Researcher: What is the target, and where does the antibody sit on it?

Modeller: It is a PglD N-terminal domain-containing protein from Pseudonocardiaceae, possibly just one domain of it. The site spans helices, strands and loops, mixing hydrophobic side chains with acidic ones. All structures and binding effects here are a prediction model's presumably reasonable guesses, and none is measured.

Researcher: The target sequence is: MSANDEAGVAPILLLGTGDRAKAALAAVRKRPYTWIPVGFLDDDPAMHGKDVDGVPVLGAIDLVYELPDAGLVACDPGLRDRVLLPEERWVTP

The starting antibody Fv is: VH: QVQLVQSGAEVKKPGASVKVSCKASGYIRKILFINWVRQATGQGLEWMGWILLEVPNSGYAQKFQGRVTMTRNTSISTAYMELSSLRSEDTAVYYCARLVLISRGFILAYWGQGTTVTVSS VL: QSVLTQPPSVSAAPGQKVTISCSGSSSIFRRLAISWYQQLPGTAPKLLIYDNNKRPSGIPDRFSGSKSGTSATLGITGLQTGDEADYYCGTPDPFVALAQVFGGGTKLTVL

The predicted pose of the binder on its target:
């Protein structure tokens, strides 16, 4: 029996705060029984300390390596190429 | 092991402010989530908010909006919680705790020893 | 609105088993992982159980957790007088980023 069908709610980090960020967050929020958005990551230091629709921008994209238990959503598909991580980390909402 | 060491007890009059510190040690990390939780005598735990040590970001429980300010000094790995316009109801032990992400959510994995704040005339 | 309900107190004799319940008021709690915190008299809370049933290093296996639907249970076997404490369940707030929800706490008396 797969535990992931009954696993519970996983924390989600969203990569990027550009034009698609709000839509990506809205997609994550459509499944609150599956995902909890905990933060955005963006390499632009001007974004650090801001919020996107109530979700804080936590820091630069390389923080994914400090937070191995979070699922990842790339707000723009090219952002996946910014990090070297296994496919299992990525979530498509 | 992460350790959280808090500042000493405070006695304040109504209308004053108090600033509690929480120094983190035991790890060098790029990101450290500190939560603040208080507990009045004989009462339960009340979540107040969170702050990041490494990035100037924080979030407050609705109840404390307008009265709480969370700040940090990254060079000494220290978080601060300041509560203004104190009332007798703010008499409590104030804890800092480190939030850790886990696969199915997040938890308060390490707790400071607590700081007693007494508000009396 | 997120509410976790615990009995205010439980008691048992040394050597016995006790359970402490934690019930969520909303169906979303079926999906949320529950943690348990032990607060010994005059001390800070300490993480006792996380992810419903996992023990941090240093927590003896006589402490156990389980969850079914919106209800979680902390079990303590082989009760010792040193287990006399307040016990809190907790969970992520599903709607407020990085926020915690705590139960009201249960006082365990060992007599």
């Amino acid at each position: 029996m797969s535990a992931n069908d009954e696993a519970g709610v996983a924390p989600i980090l969203l990569l990027g705060t550009g034009d698609r960020a709000k839509a990506a967050l809205a997609a994550v929020r459509k499944r609150p029984y599956t995902w909890i958005p905990v933060g955005f990551l963006d390499d632009d230091p001007a974004m650090h300390g801001k919020d996107v629709d109530g979700v804080p921008v936590l820091g630069a994209i390389d923080l994914v390596y400090e937070l191995p238990d979070a699922g990842l959503v790339a707000c723009d598909p090219g952002l996946r190429d910014r990090v070297l991580l296994p496919e299992e980390r990525w979530v498509t909402p | 092991q992460v350790q959280l060491v808090q500042s000493g007890a405070e006695v304040k009059k109504p209308g004053a402010s108090v600033k509690v510190s929480c120094k983190a040690s035991g790890y060098i990390r790029k990101i450290l989530f500190i939560n603040w939780v208080r507990q009045a005598t004989g009462q339960g735990l009340e979540w107040m908010g969170w702050i990041l040590l490494e990035v100037p970001n924080s979030g407050y429980a609705q109840k404390f909006q307008g009265r709480v300010t969370m700040t940090r000094n990254t060079s000494i790995s220290t978080a601060y919680m300041e509560l203004s316009s104190l009332r007798s109801e703010d008499t409590a032990v104030y804890y800092c705790a480190r939030l850790v992400l886990i696969s199915r959510g997040f938890i308060l994995a390490y707790w400071g020893q607590g700081t007693t704040v007494t508000v009396s005339s | 609105q997120s509410v976790l309900t615990q009995p205010p107190s439980v008691s048992a004799a040394p050597g016995q088993k006790v359970t402490i319940s934690c019930s969520g008021s909303s169906s979303i709690f079926r999906r949320l992982a529950i943690s348990w915190y032990q607060q010994l008299p005059g001390t800070a809370p300490k993480l006792l159980i996380y992810d419903n049933n996992k023990r941090p290093s240093g927590i003896p296996d006589r402490f156990s957790g389980s969850k079914s639907g919106t209800s979680a249970t902390l079990g303590i076997t082989g009760l010792q007088t040193g287990d006399e404490a307040d016990y809190y369940c907790g969970t992520p707030d599903p709607f407020v980023a990085l926020a915690q929800v705590f139960g009201g706490g249960t006082k365990l008396t060992v007599l």

Numbering is sequential along each chain. Antibody residues are marked HC for heavy chain or LC for light chain, and unmarked ones are the target's. What happens with serine in place of HC Leu52 and isoleucine in place of LC Ala97?

Modeller: Computed binding stays about level. In CDR-H2, serine gives up the leucine's contact with target Leu58, while in CDR-L3 the larger isoleucine settles against target Pro56. The loss and gain may cancel, and the starting design stays.

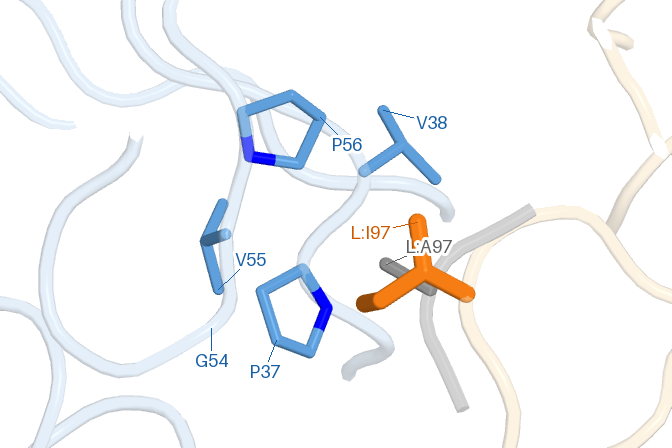
Isoleucine in place of LC Ala97 near target Pro37 and Pro56, with the old side chain gray, the new one orange and target residues blue. Each close-up shows one of several predicted models, with close polar atoms joined by dashes; the discussion ignores those that don't recur across predictions.

Researcher: What about lysine in place of HC Leu101 and arginine in place of HC Ser103?

Modeller: This mutant is predicted to weaken binding greatly. It cannot be placed reliably on the target, so its contacts are unknown. Within CDR-H3, the leucine lies against target Leu67, where a charge is plausibly unwelcome, but either replacement could be responsible.

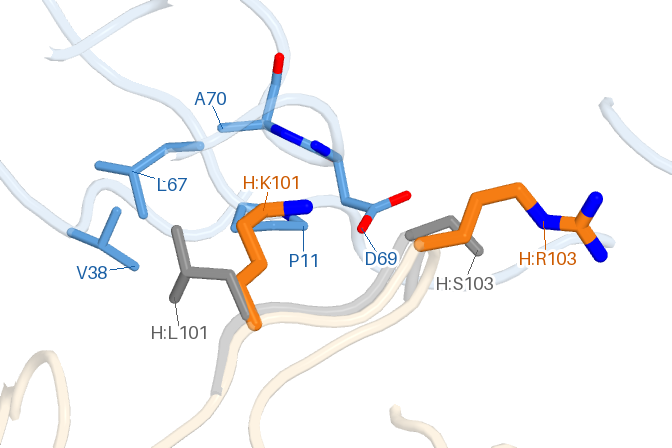
Lysine in place of HC Leu101 and arginine in place of HC Ser103, overlaid on the earlier pose near target Leu67 and Asp69.

Researcher: And tyrosine in place of HC Ile31, with aspartate in place of HC Val55?

Modeller: The modelled interface deteriorates. In CDR-H1, tyrosine still touches target Leu63 but trades Leu67 for Glu66. In CDR-H2, aspartate hydrogen-bonds to target His48 but loses the valine's contact with Leu58. The new bond may not repay the altered packing around these leucines.

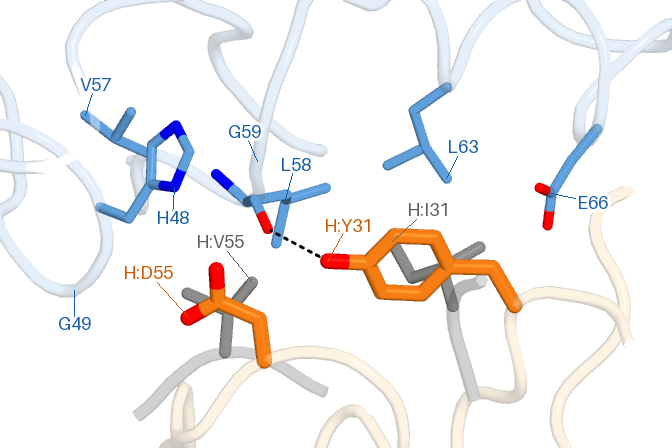
Tyrosine in place of HC Ile31 and aspartate in place of HC Val55, with target His48, Leu58 and Leu63.

Researcher: How does lysine in place of HC Arg29 fare with alanine in place of HC Asn57?

Modeller: Computed binding goes up, and this becomes the best design so far. The contacts do not explain why. Lysine, like arginine, only grazes target Glu66, and alanine in CDR-H2 forfeits hydrogen bonds to the backbone of target Lys50 and Val57.

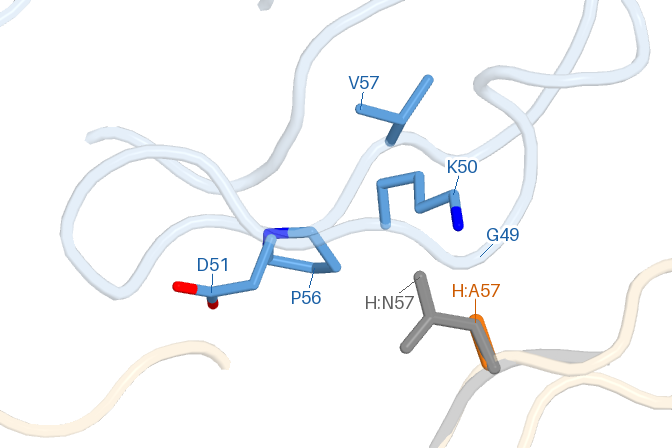
Alanine in place of HC Asn57, near target Gly49, Lys50 and Val57.

Researcher: From there, what of tyrosine in place of HC Pro56 and valine in place of HC Arg104?

Modeller: The predicted effect is strongly negative. Tyrosine remains as peripheral as the proline. Valine in CDR-H3 keeps contact with target Gly8, but its side chain cannot supply arginine's hydrogen bond to the Ala7 backbone. That loss may matter, as may removing a loop-stiffening proline.

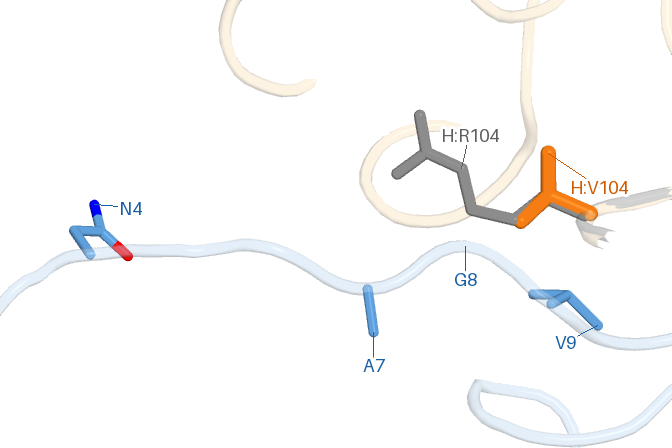
Valine in place of HC Arg104, near target Ala7 and Gly8.

Researcher: What follows from phenylalanine in place of HC Leu52 and glutamate in place of LC Arg31?

Modeller: Predicted binding hardly changes, so neither is kept. Phenylalanine reaches target Leu63 as well as Leu58. Glutamate in CDR-L1 still rests on target Tyr33, while its backbone hydrogen bond moves from target Val9 to Gly8. Contacts lost in CDR-H1 may offset the added packing.

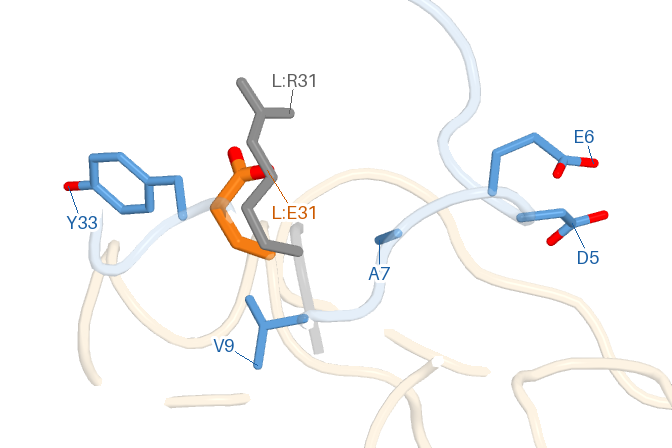
Glutamate in place of LC Arg31, near target Val9 and Tyr33.

Researcher: And threonine in place of HC Lys30, with leucine in place of HC Ile31?

Modeller: Computed binding goes down sharply. Threonine exchanges the salt bridge to target Asp62 for hydrogen bonds to Glu66. Leucine holds target Leu63 and Leu67 but loses Leu58. It branches farther from the backbone than isoleucine and may fit less well, though this pair cannot separate the causes.

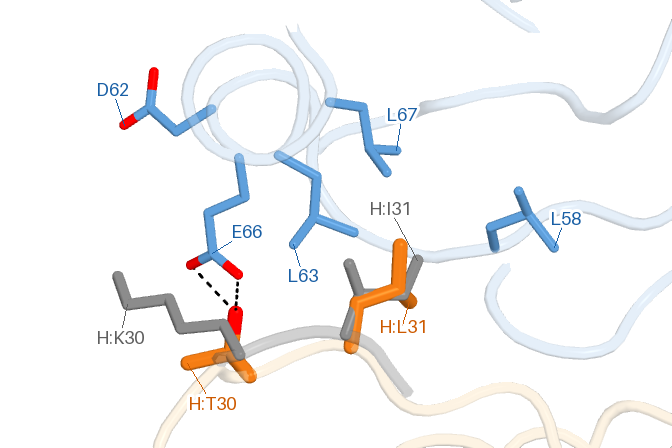
Threonine in place of HC Lys30 and leucine in place of HC Ile31, with target Asp62, Leu63 and Glu66.

Researcher: What about valine in place of HC Ile31 and asparagine in place of HC Glu54?

Modeller: The pair is predicted to strengthen binding, and both carry forward. Valine also loses target Leu58 and holds Leu63 and Leu67, but it preserves isoleucine's branching near the backbone. HC Leu101 gains contact with target Pro11. Neither residue at HC position 54 makes a lasting contact, although removing a negative charge might help against an acidic target.

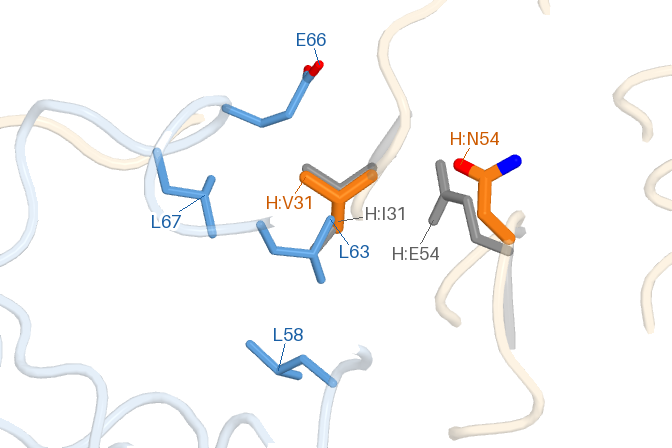
Valine in place of HC Ile31 and asparagine in place of HC Glu54, with target Leu63 and Leu67.

Researcher: How does phenylalanine in place of HC Leu52 do alongside alanine in place of LC Arg30?

Modeller: This mutant is predicted to diminish binding. The ring again adds target Leu63 to Leu58, while HC Lys30 loses its hold on target Asp62 and Glu66. Alanine removes a positive charge that brushes target Asp5, so weaker electrostatic attraction may contribute.

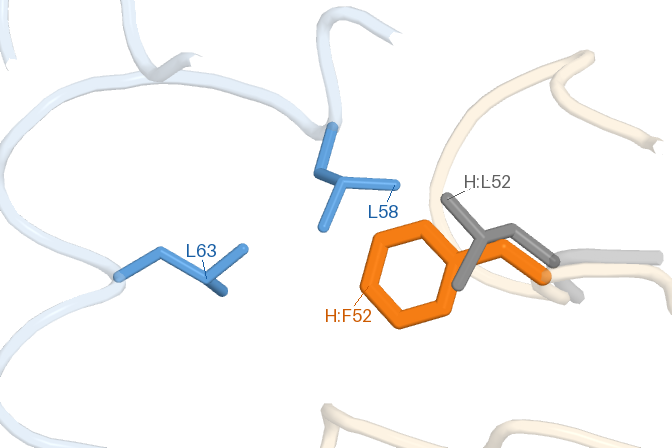
Phenylalanine in place of HC Leu52, near target Leu58 and Leu63.

Researcher: And proline in place of HC Lys30, with tyrosine in place of HC Val31?

Modeller: The modelled interface deteriorates severely. Proline keeps none of the lysine's contacts, including the backbone hydrogen bond with target Glu66, and tyrosine again swaps target Leu67 for Glu66. A constrained backbone beside a bulky ring probably suits this stretch of CDR-H1 poorly.

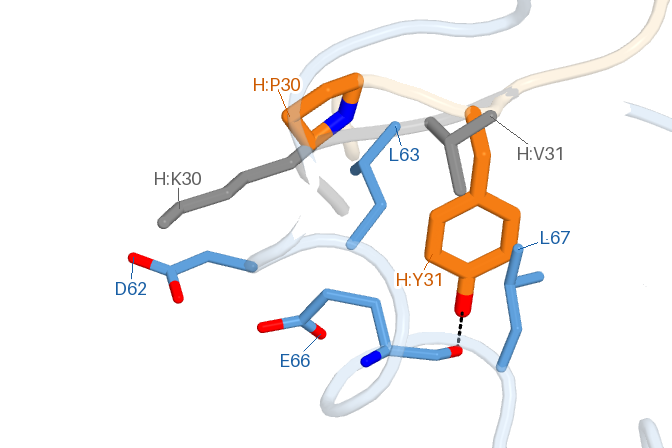
Proline in place of HC Lys30 and tyrosine in place of HC Val31, with target Glu66 and Leu67.

Researcher: What comes of leucine in place of HC Ile102 and lysine in place of HC Ser103?

Modeller: The predicted effect is roughly neutral, and neither is retained. Leucine, like isoleucine, only skims the target. Lysine reaches farther than serine and lies against target Asp69, but HC Leu101 loses target Pro11, perhaps cancelling the gain.

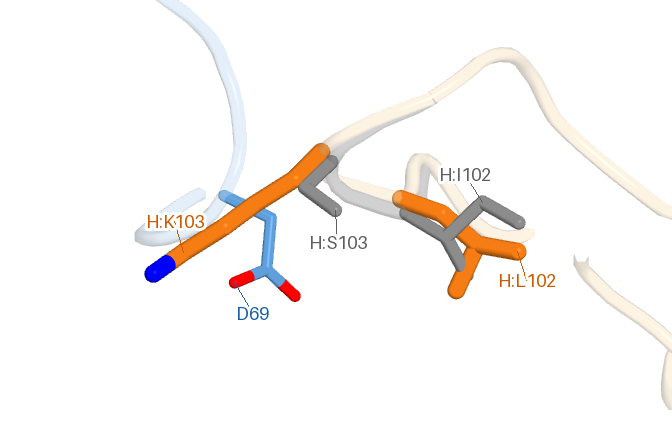
Leucine in place of HC Ile102 and lysine in place of HC Ser103, near target Asp69.

Researcher: What about aspartate in place of HC Leu101 and phenylalanine in place of LC Ile28?

Modeller: Computed binding goes down steeply. Aspartate abandons the leucine's contacts with target Pro11, Val38 and Leu67, and HC Gly105 loses its backbone hydrogen bond to target Val9. Phenylalanine keeps target Tyr33 and adds Pro32, so the likelier cause is a charge facing a hydrophobic patch, as with lysine earlier.

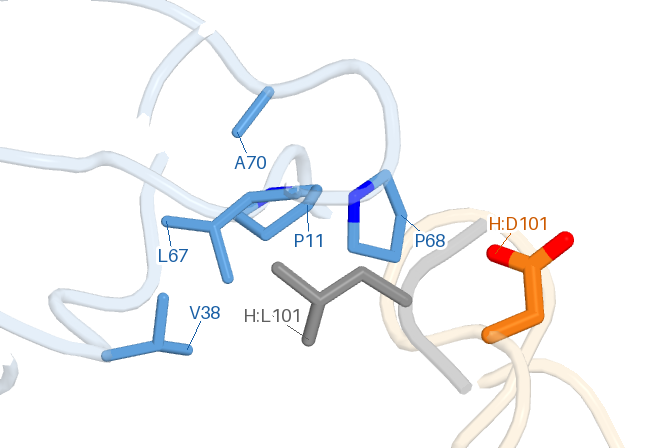
Aspartate in place of HC Leu101, with target Pro11, Val38 and Leu67.

Researcher: And threonine in place of HC Lys30, with glutamate in place of HC Val55?

Modeller: The modelled interface improves, making this the best design so far. Threonine again trades the salt bridge with target Asp62 for hydrogen bonding to Glu66. Glutamate lies against target Leu63 where valine touches Leu58, which HC Trp50 now picks up. The salt bridge thus appears dispensable, and threonine's earlier poor showing may reflect its leucine neighbour or the different background.

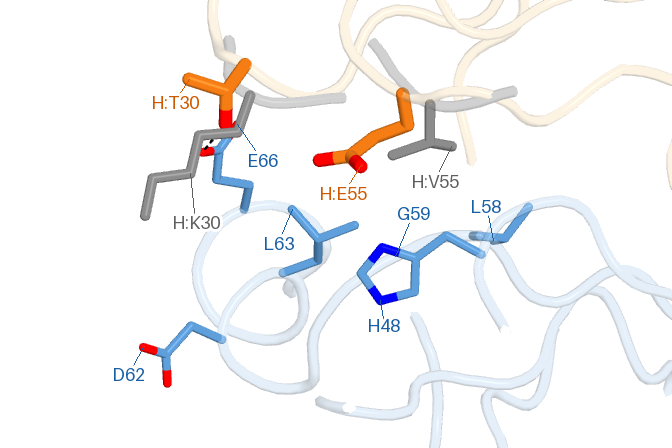
Threonine in place of HC Lys30 and glutamate in place of HC Val55, with target Leu58, Leu63 and Glu66.

Researcher: How does leucine in place of HC Ile102 fare with asparagine in place of LC Ile28?

Modeller: Computed binding is essentially unchanged, so neither is adopted. Leucine again stays at the margin, and asparagine rests on target Tyr33 as isoleucine does. With other LC contacts rearranging nearby, this spot seems to tolerate a polar side chain.

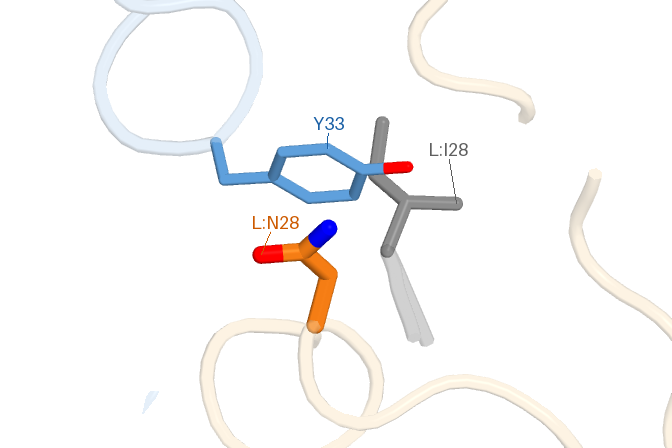
Asparagine in place of LC Ile28, beside target Tyr33.

Researcher: What of serine in place of HC Lys29 and lysine in place of HC Ser103?

Modeller: Predicted binding holds about steady, and the best design so far stands. Serine, like the lysine it replaces, scarcely meets target Glu66. HC Lys103 forms a salt bridge with target Asp69, possibly offset as CDR-H1 loses hydrogen bonds to target Glu66 and HC Leu101 leaves target Pro11.

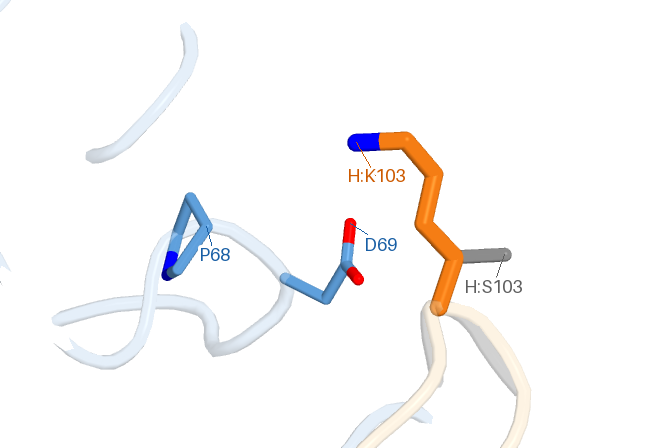
Lysine in place of HC Ser103, near target Pro68 and Asp69.

Researcher: Which design is best overall?

Modeller: The one carrying HC Lys29, HC Thr30, HC Val31, HC Asn54, HC Glu55 and HC Ala57, with the LC unchanged. Together these replacements are predicted to boost binding greatly over the start, and the modelled interface is a confident one. Its sequence is: VH: QVQLVQSGAEVKKPGASVKVSCKASGYIKTVLFINWVRQATGQGLEWMGWILLNEPASGYAQKFQGRVTMTRNTSISTAYMELSSLRSEDTAVYYCARLVLISRGFILAYWGQGTTVTVSS VL: QSVLTQPPSVSAAPGQKVTISCSGSSSIFRRLAISWYQQLPGTAPKLLIYDNNKRPSGIPDRFSGSKSGTSATLGITGLQTGDEADYYCGTPDPFVALAQVFGGGTKLTVL

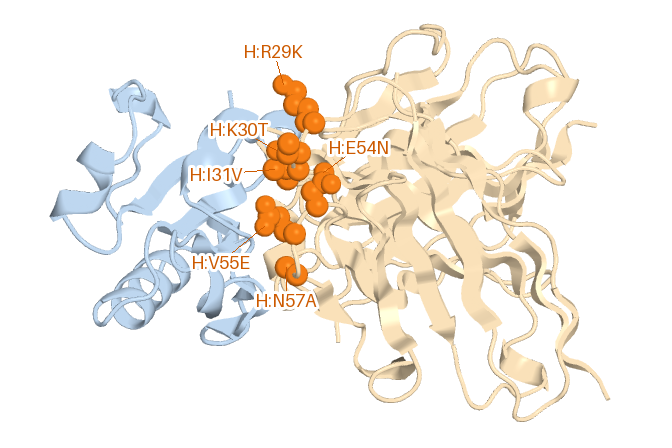
The whole final complex, with the target pale blue, the binder pale orange and side chains that differ from the start as orange spheres.

Researcher: What does this target want from a binder?

Modeller: The predictions favor a hydrophobic centre edged by hydrogen bonds, though paired replacements leave individual preferences as inferences. Compact, branched HC Val31 covers target Leu63 and Leu67, and HC Leu101 meets target Pro11 and Leu67. HC Phe33, HC Trp50 and HC Leu52 gather around target Leu58, while HC Phe106 and LC Leu98 cover target Val38.

At the edges, they favor a hydrogen-bonding residue such as HC Thr30 facing target Glu66, and the long, positive HC Arg104 reaching target Asp5 and Glu6. HC Gly105 pairs with the backbone of target Val9, and CDR-L1 rests on target Tyr33.

They argue against charge at HC position 101, tyrosine or leucine at HC position 31, proline at HC position 30, and combining HC Tyr56 with HC Val104. Mutants that add contacts through HC Phe52 or HC Lys103 show no predicted gain, so an extra contact is best weighed against those lost elsewhere.